Scientist: A tyrosine on a helix sits at the center of this site, on a helix-turn-helix domain-containing protein from Streptomyces. The binder is an antibody Fv, numbered sequentially along each chain.

The target is: MPLDPLPDWLIPRRREVGARIRAARTYAGLTQLELGNRVGRDHRTIHRWEYGQRVPSLDDLLLLADTLGVSPQEFFE

The starting binder is: VH: QVQLVQSGAEVKKPGASVKVSCKAFGYTFTEYIMHWVRQAPGQGLEWVGWILIDAGLTRYAQKFQGRVTMTRDTSISTAYMELSRLRSDDTAVYYCARPPVGDGDDPRDYWGQGTMVTVSS VL: DIQMTQSPSSVSASVGDRVTIACQASQSVSNNLNWYQQRPGKAPQLLIYKASSLASGVPSRFSGSGSGTDFTLTINSLQPEDFATYYCQQNKNLTMTFGGGTKLEIK

A model of the two together, with the target as the first chain:
């Protein structure tokens, strides 16, 4: 559902979480296409998550963590 | 063909800094983490840290926190590791390394040839 | 930090022998455990990843086993090129820790 404009502080935070997903993916040596194949998403969705352009669901984050061999906490620190 | 080529050997005095470069060939530089690992003469391997090339995000081993800085220049596909306040026990060969790619694709890692840094009075 | 303990620190063996090398983590790393081979004067090279998967080009006489905290590298029927130093390495949670190494020497 569309919402009112997000608080200004949230956009940079999304980008930070995305960068941490990107770090975990590149650490694992996976392209965005390969990660997408493993988590059931198109590579463009992976790209949007990594750049903070789209919000992954909780289930997406848990599957990403499991797939990439990291604790989910790594995405938020 | 993937290759990592490092800068040449350095001789430094205690208290100085050294900056080692690692130029990448044959793959999309910005899609990977670059690790830095060192090995003192006759000793084992010691992880120094990694840098996410695209974002510049870094993580350093606790031992090096405050003395190491990892950077990169994506326009020339080159990663850098700078270690400051050098001591004699920093004498080592310093390697850059790209981790393997993909599960089940039988990917391999790639290592630079190593850069000997000697710290002596 | 997760500490990695390798044993033995060195081993002497003959061509054709079977050698095992052990690696123990201070806490569970699940299957986030790699093995590296380093020949004298060369950079290390990945041998085994995810505890048991052979890296590209690695002969089948190498095998890895274990999970959690206890891991083993096995080399069946040693060849002259296998005399090198072997390192285990954990990579859980975007950190990396190497074991102390095991030097494999010709008897």
């Amino acid at each position: 559902m569309p919402l009112d404009p997000l608080p200004d502080w949230l956009i940079p935070r999304r980008r930070e979480v995305g960068a941490r997903i990107r770090a975990a993916r590149t650490y694992a040596g996976l392209t965005q296409l390969e990660l997408g194949n493993r988590v059931g998403r198109d590579h463009r969705t992976i790209h949007r998550w990594e750049y903070g352009q789209r919000v992954p669901s909780l289930d997406d984050l848990l599957l990403l963590a499991d797939t990439l061999g990291v604790s989910p906490q790594e995405f938020f620190e | 063909q993937v290759q990592l080529v490092q800068s040449g050997a350095e001789v430094k005095k205690p208290g100085a800094s050294v900056k080692v470069s690692c130029k990448a060939f044959g793959y999309t530089f910005t899609e990977y983490i670059m690790h830095w690992v060192r090995q003192a003469p006759g000793q084992g391997l010691e992880w120094v840290g990694w840098i996410l090339i695209d974002a510049g995000l870094t993580r350093y081993a606790q031992k090096f926190q405050g003395r190491v800085t990892m950077t990169r220049d994506t326009s020339i596909s080159t990663a850098y590791m700078e270690l400051s306040r050098l001591r004699s026990d920093d004498t080592a060969v310093y390697y850059c390394a790209r981790p393997p790619v993909g599960d089940g694709d039988d990917p391999r890692d790639y290592w630079g040839q190593g850069t000997m840094v000697t710290v002596s009075s | 930090d997760i500490q990695m303990t390798q044993s033995p620190s060195s081993v002497s063996a003959s061509v054709g022998d079977r050698v095992t090398i052990a690696c123990q983590a201070s806490q569970s790393v699940s299957n986030n455990l790699n093995w590296y081979q380093q020949r004298p004067g060369k950079a290390p090279q990945l041998l085994i990843y995810k505890a048991s998967s052979l890296a590209s080009g690695v002969p089948s006489r190498f095998s890895g086993s274990g999970s959690g905290t206890d891991f083993t590298l096995t080399i069946n029927s040693l060849q002259p090129e296998d005399f090198a130093t072997y390192y285990c390495q954990q990579n859980k949670n975007l950190t990396m820790t190497f074991g102390g190494g095991t030097k494999l020497e010709i008897k």

What surrounds that tyrosine?

Colleague: Every structure and binding outcome here is a computed prediction rather than a measurement. Target Y27 lies against heavy I33, H35 and W50 and light N91 and L94, and hydrogen-bonds to the backbone of light T95. Nearby, heavy D54 and R59 form salt bridges with target R22 and E74, respectively.

Scientist: With that design as the template, does heavy G to P at position 102 bind more tightly or more loosely?

Colleague: Neither; predicted binding is about the same, so the template stays. This CDR-H3 glycine grazes target G29, L30 and E34. Proline rests against G29, but heavy D103 comes close to the likewise negative target E34, possibly cancelling any benefit.

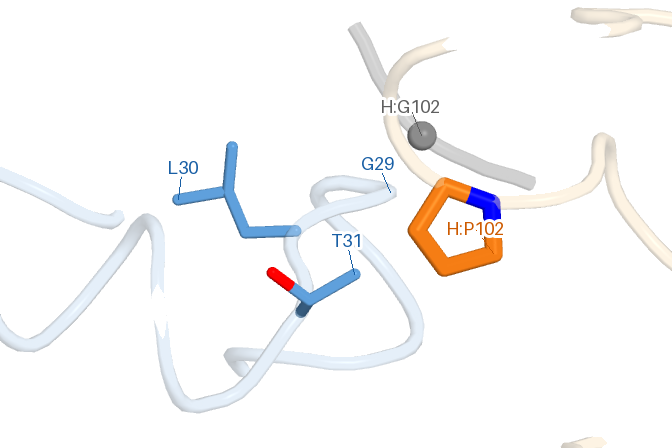
Heavy G to P at position 102, with the old binder overlaid on the new pose, the old residue gray, the new orange, and target G29, L30 and T31 blue. Here and below, any dashes link polar atoms that lie close in one sampled model; some don't hold up in repeat predictions, and the text doesn't count them.

Scientist: Would heavy W to F at position 50, with light N to A at position 91, change binding?

Colleague: Yes, it is predicted to weaken. Both original residues touch target Y27, and heavy W50 also meets target A23. Smaller side chains may leave the tyrosine poorly enclosed, but the variant has no reliable pose to confirm that.

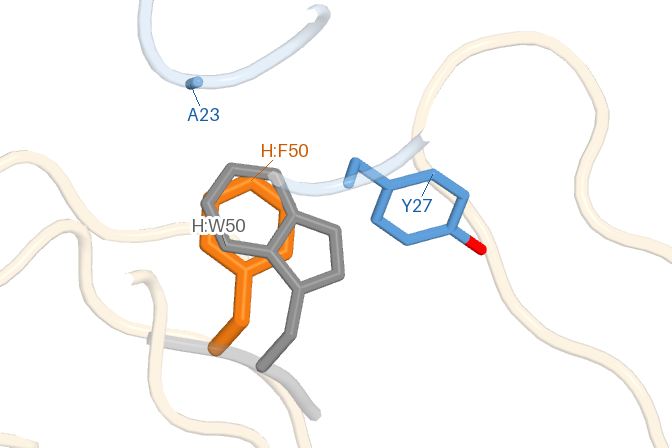
Heavy W to F at position 50, with target A23 and Y27.

Scientist: Is heavy L to F at position 52, with heavy D to L at position 103, beneficial, detrimental or neutral?

Colleague: Strongly beneficial in the prediction, and it becomes the template. In CDR-H2, leucine reaches only target A23, whereas phenylalanine covers R22, A23 and T26 along the helix. In CDR-H3, aspartate has no lasting contact, whereas leucine lies against target G29 and forms a backbone hydrogen bond with it. Light N93 also gains a backbone bond to target G69. Broader nonpolar contact plausibly helps, though neither replacement can be credited alone.

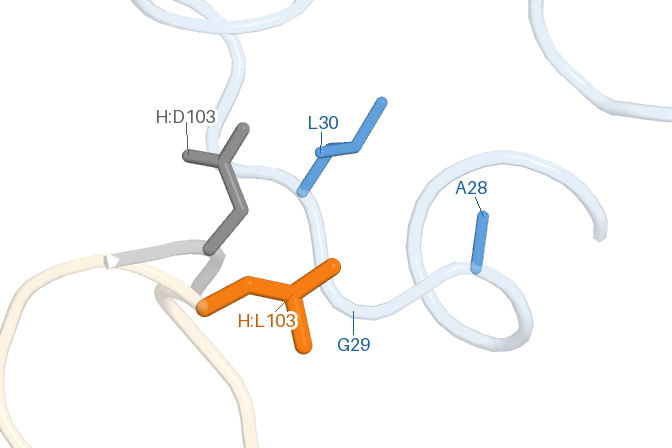
Heavy D to L at position 103, overlaid beside target A28, G29 and L30.

Scientist: Is it fair to say heavy F to Y at position 52 outperforms that template?

Colleague: No, it is predicted to underperform. The ring still covers target R22, A23 and T26, and tyrosine adds a hydrogen bond to R22. The contacts don't explain the decline; perhaps the bond fails to repay the cost of stripping water from the hydroxyl.

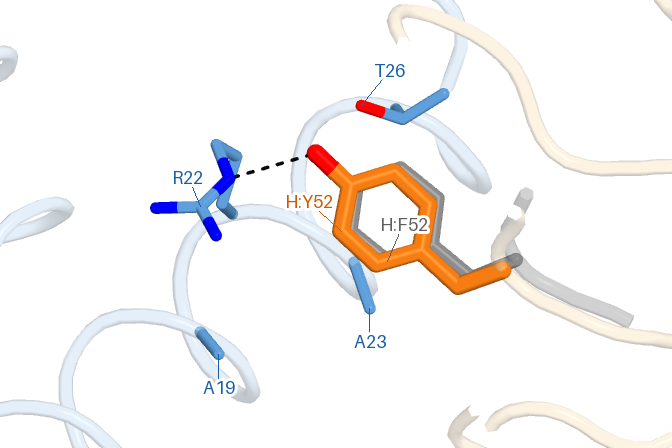
Heavy F to Y at position 52, with target A19, R22, A23 and T26.

Scientist: Which way does binding move with heavy H to V at position 35 and light N to V at position 93?

Colleague: Neither way appreciably, as modelled, so neither is kept. Heavy position 35 loses its contact with target Y27. Light position 93 trades hydrogen bonds to target G69 and S71 for a backbone bond to Y27. Light M96 replaces light T95 as another partner for that tyrosine, while heavy L103 leaves target G29. Gains and losses may balance.

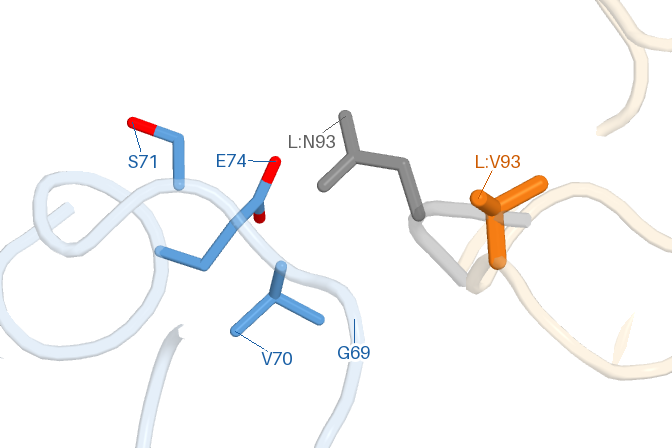
Light N to V at position 93, with target G69, V70, S71 and E74.

Scientist: This round combines heavy E to L at position 31, heavy R to Y at position 59, light L to F at position 94 and light T to L at position 95. Tighter or looser?

Colleague: Looser, by prediction. Heavy position 31 still only brushes target T26, and light F94 meets the same residues as leucine. However, heavy Y59 gives up the salt bridge to target E74, light L95 loses the backbone bond to target Y27, and heavy L103 leaves target G29. Those uncompensated losses may be responsible.

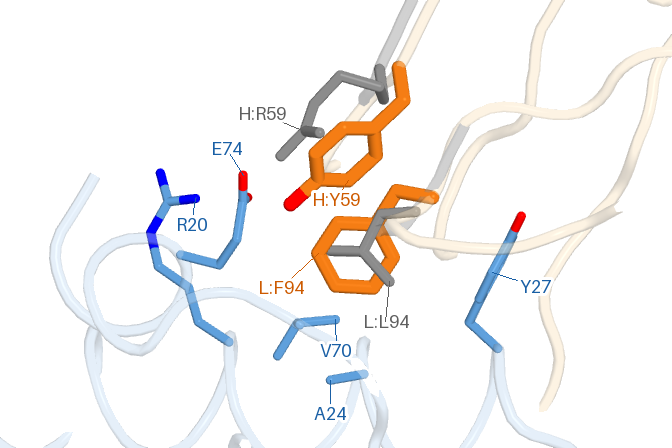
Light L to F at position 94 and heavy R to Y at position 59, with target R20, A24, Y27, V70 and E74.

Scientist: Would heavy A to K at position 55, with heavy R to H at position 59, bind any differently?

Colleague: Yes, far more weakly in the prediction. Heavy A55 skirts target A19 and R22, and heavy R59 pairs with target E74. Lysine could repel R22, and the shorter, mostly uncharged histidine is a poor partner for glutamate. Without a dependable pose, that remains inference.

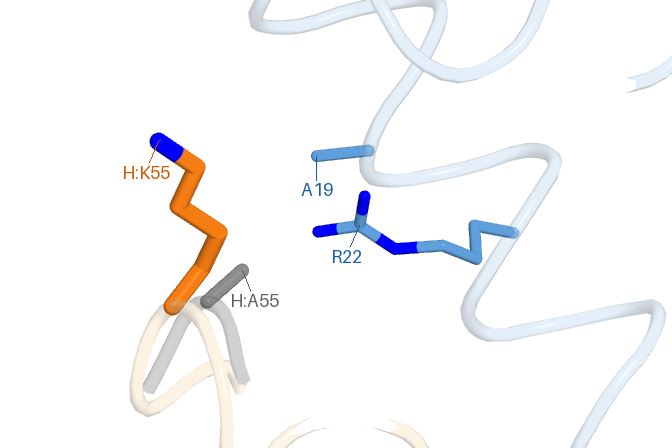
Heavy A to K at position 55, with target A19 and R22.

Scientist: How would you label heavy V to A at position 101?

Colleague: Beneficial for predicted binding, so it joins the template. Valine only skims target G29 and T31, while alanine settles against G29. Heavy G102 loses a backbone bond to that glycine, and heavy L103 stops leaning on it. A small, unbranched side chain may nevertheless fit this target loop more comfortably.

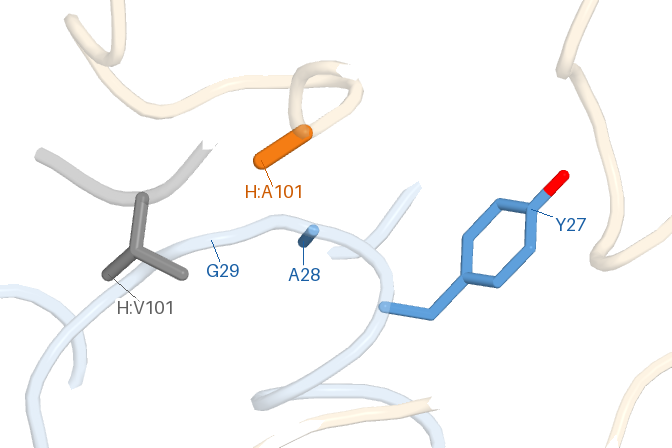
Heavy V to A at position 101, overlaid beside target Y27, A28 and G29.

Scientist: Does heavy G to S at position 104, with light K to Y at position 92, outperform the template?

Colleague: It does, as computed, and both carry forward. Serine keeps glycine's backbone bond to target A28 and adds contact with G29. In CDR-L3, tyrosine lies against target G69, which lysine hardly reaches. Heavy A101 also gains contact with target A28. Glycines leave their backbone accessible, so covering them may explain the joint gain.

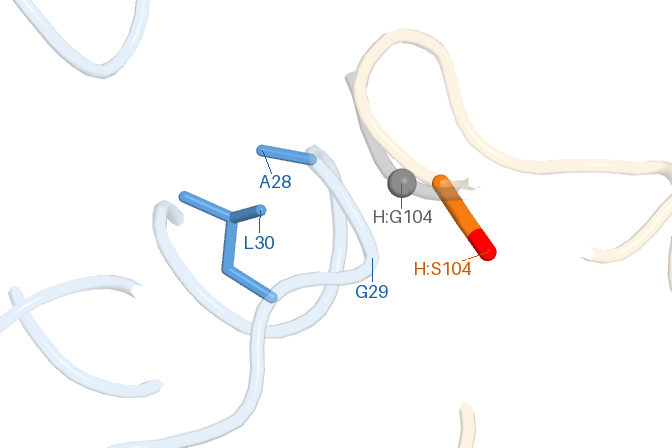
Heavy G to S at position 104, with target A28, G29 and L30.

Scientist: What direction does binding take with heavy L to I at position 57 and light N to S at position 93?

Colleague: Sharply downward, in the prediction. Isoleucine keeps contact with target A19 and R20 and adds A23. Serine swaps the bonds to target G69 and S71 for a backbone bond to Y27. Valine makes that swap in an earlier, neutral round, so the wider shifts may matter more: heavy R59 approaches the positive target R20, and heavy A101 and L103 lose their hold on target A28.

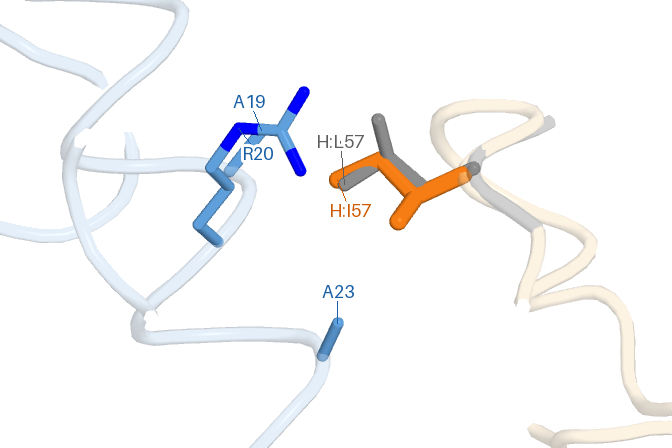
Heavy L to I at position 57, with target A19, R20 and A23.

Scientist: Would heavy D to G at position 54, with light T to D at position 95, make a difference?

Colleague: Yes, much weaker binding is expected. Glycine removes the salt bridge to target R22. Light D95 keeps the backbone bond to target Y27, but brings a charge near largely nonpolar surroundings. Heavy A101 and L103 again release target A28. Any of these could contribute.

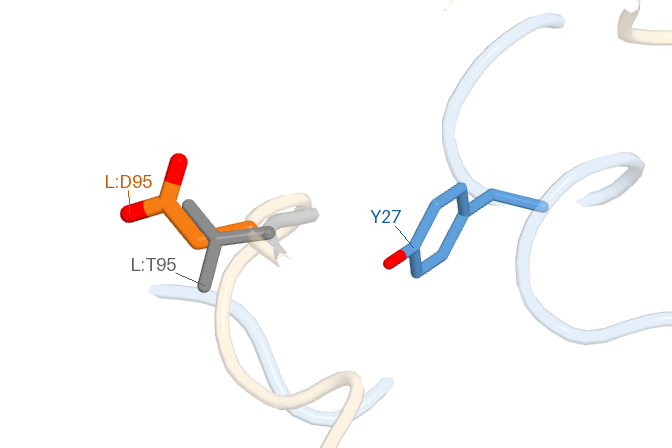
Light T to D at position 95, with target Y27.

Scientist: Choose a label for heavy L to R at position 103 with heavy S to Q at position 104.

Colleague: Severely detrimental, as modelled. Both template residues bond to target A28, backbone to backbone, and between them cover target A28, G29 and L30. Arginine meets target T31 instead, and glutamine makes no stable contact. These long polar side chains seem to unseat CDR-H3.

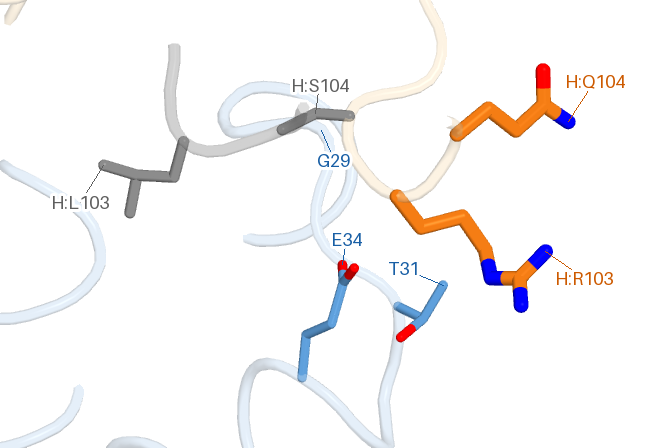
Heavy L to R at position 103 and S to Q at position 104, overlaid beside target G29, T31 and E34.

Scientist: Take heavy L to I at position 57, heavy G to P at position 102, heavy D to P at position 105 and light N to Y at position 32. Does that outperform the template?

Colleague: It is predicted to, and it becomes the template. Heavy P102 presses against target Y27 and A28, which glycine only grazes, although heavy A101 loses contact with A28. Heavy I57 keeps leucine's partners, heavy position 105 still has no steady contact, and light Y32 just reaches target L68 and G69. The prolines may stiffen CDR-H3 usefully, but no replacement is isolated. Heavy P102 and I57 also appear in neutral and losing rounds, respectively, so context seems to matter.

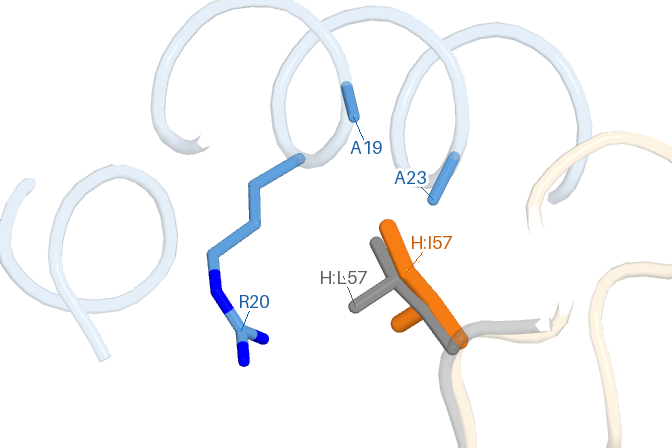
Heavy L to I at position 57, with target A19, R20 and A23.

Scientist: Which way does binding go with heavy I to F at position 33 and heavy L to G at position 103?

Colleague: Downward, by prediction. In CDR-H1, phenylalanine adds target A23 to isoleucine's contacts with T26 and Y27. Glycine, though, gives up leucine's packing against target A28 and L30, and its backbone bond moves to G29. Heavy P102 shifts too, and heavy S104 loses its bond to target A28, suggesting that leucine helps position the loop.

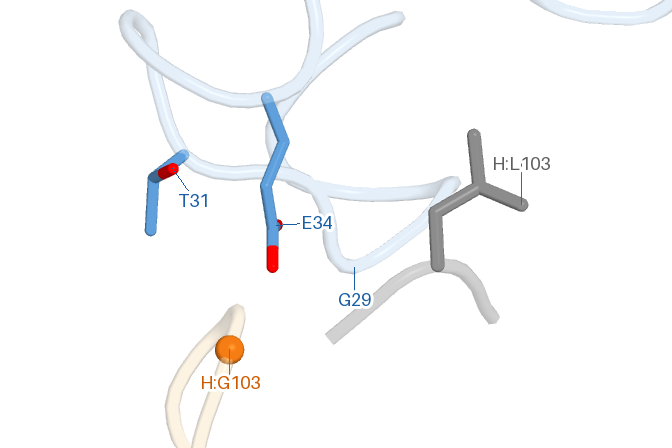
Heavy L to G at position 103, overlaid beside target G29, T31 and E34.

Scientist: Does heavy H to Y at position 35, with light Y to V at position 92, bind more tightly or more loosely?

Colleague: More loosely, as computed. Heavy position 35 loses its faint contact with target Y27, and light V92 scarcely reaches target G69. Valine is probably too short to replace the ring, though either replacement could contribute.

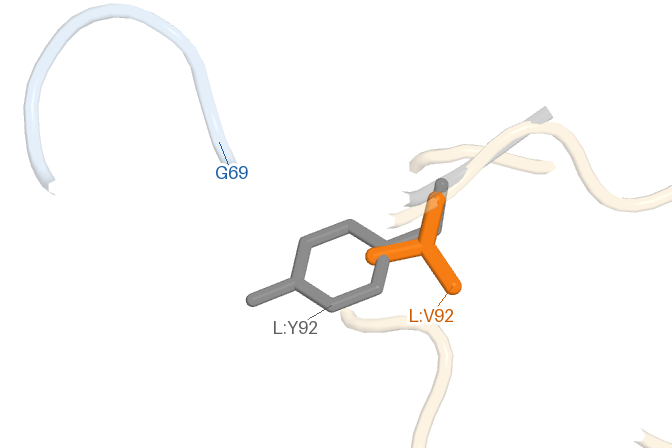
Light Y to V at position 92, with target G69.

Scientist: Which design is best overall?

Colleague: The template carrying heavy F52, I57, A101, P102, L103, S104 and P105, with light Y32 and Y92. It is predicted to bind far better than the start, with a confidently modelled interface.

Its sequence is: VH: QVQLVQSGAEVKKPGASVKVSCKAFGYTFTEYIMHWVRQAPGQGLEWVGWIFIDAGITRYAQKFQGRVTMTRDTSISTAYMELSRLRSDDTAVYYCARPPAPLSPDPRDYWGQGTMVTVSS VL: DIQMTQSPSSVSASVGDRVTIACQASQSVSNYLNWYQQRPGKAPQLLIYKASSLASGVPSRFSGSGSGTDFTLTINSLQPEDFATYYCQQNYNLTMTFGGGTKLEIK

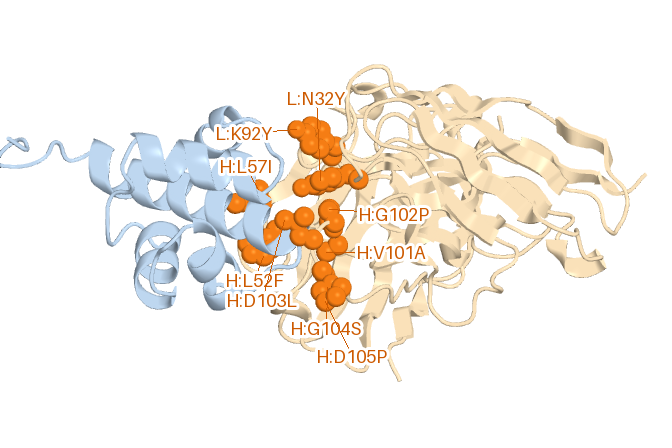
The final complex, with the target pale blue, the binder pale orange and side chains that differ from the start as orange spheres.

Scientist: What does this target want from a binder?

Colleague: The predictions favor enclosing target Y27 with nonpolar side chains at heavy I33, W50 and P102 and light L94, plus backbone hydrogen bonds from light N91 and T95. Along the helix, they favor phenylalanine at heavy 52 and an aliphatic residue at heavy 57, with acidic heavy D54 facing target R22 and basic heavy R59 facing target E74.

CDR-H3 fares best with small residues at 101 and 104 and leucine at 103, its backbone bonded to target A28. Around target G69 and S71, the preferred design has an aromatic at light 92 and asparagine at light 93.

The predictions argue directly against tyrosine at heavy 52. From combined replacements, and so less certainly, they also discourage breaking either salt bridge, shrinking heavy W50 and light N91, placing lysine near target R22, and putting glycine or arginine at heavy 103.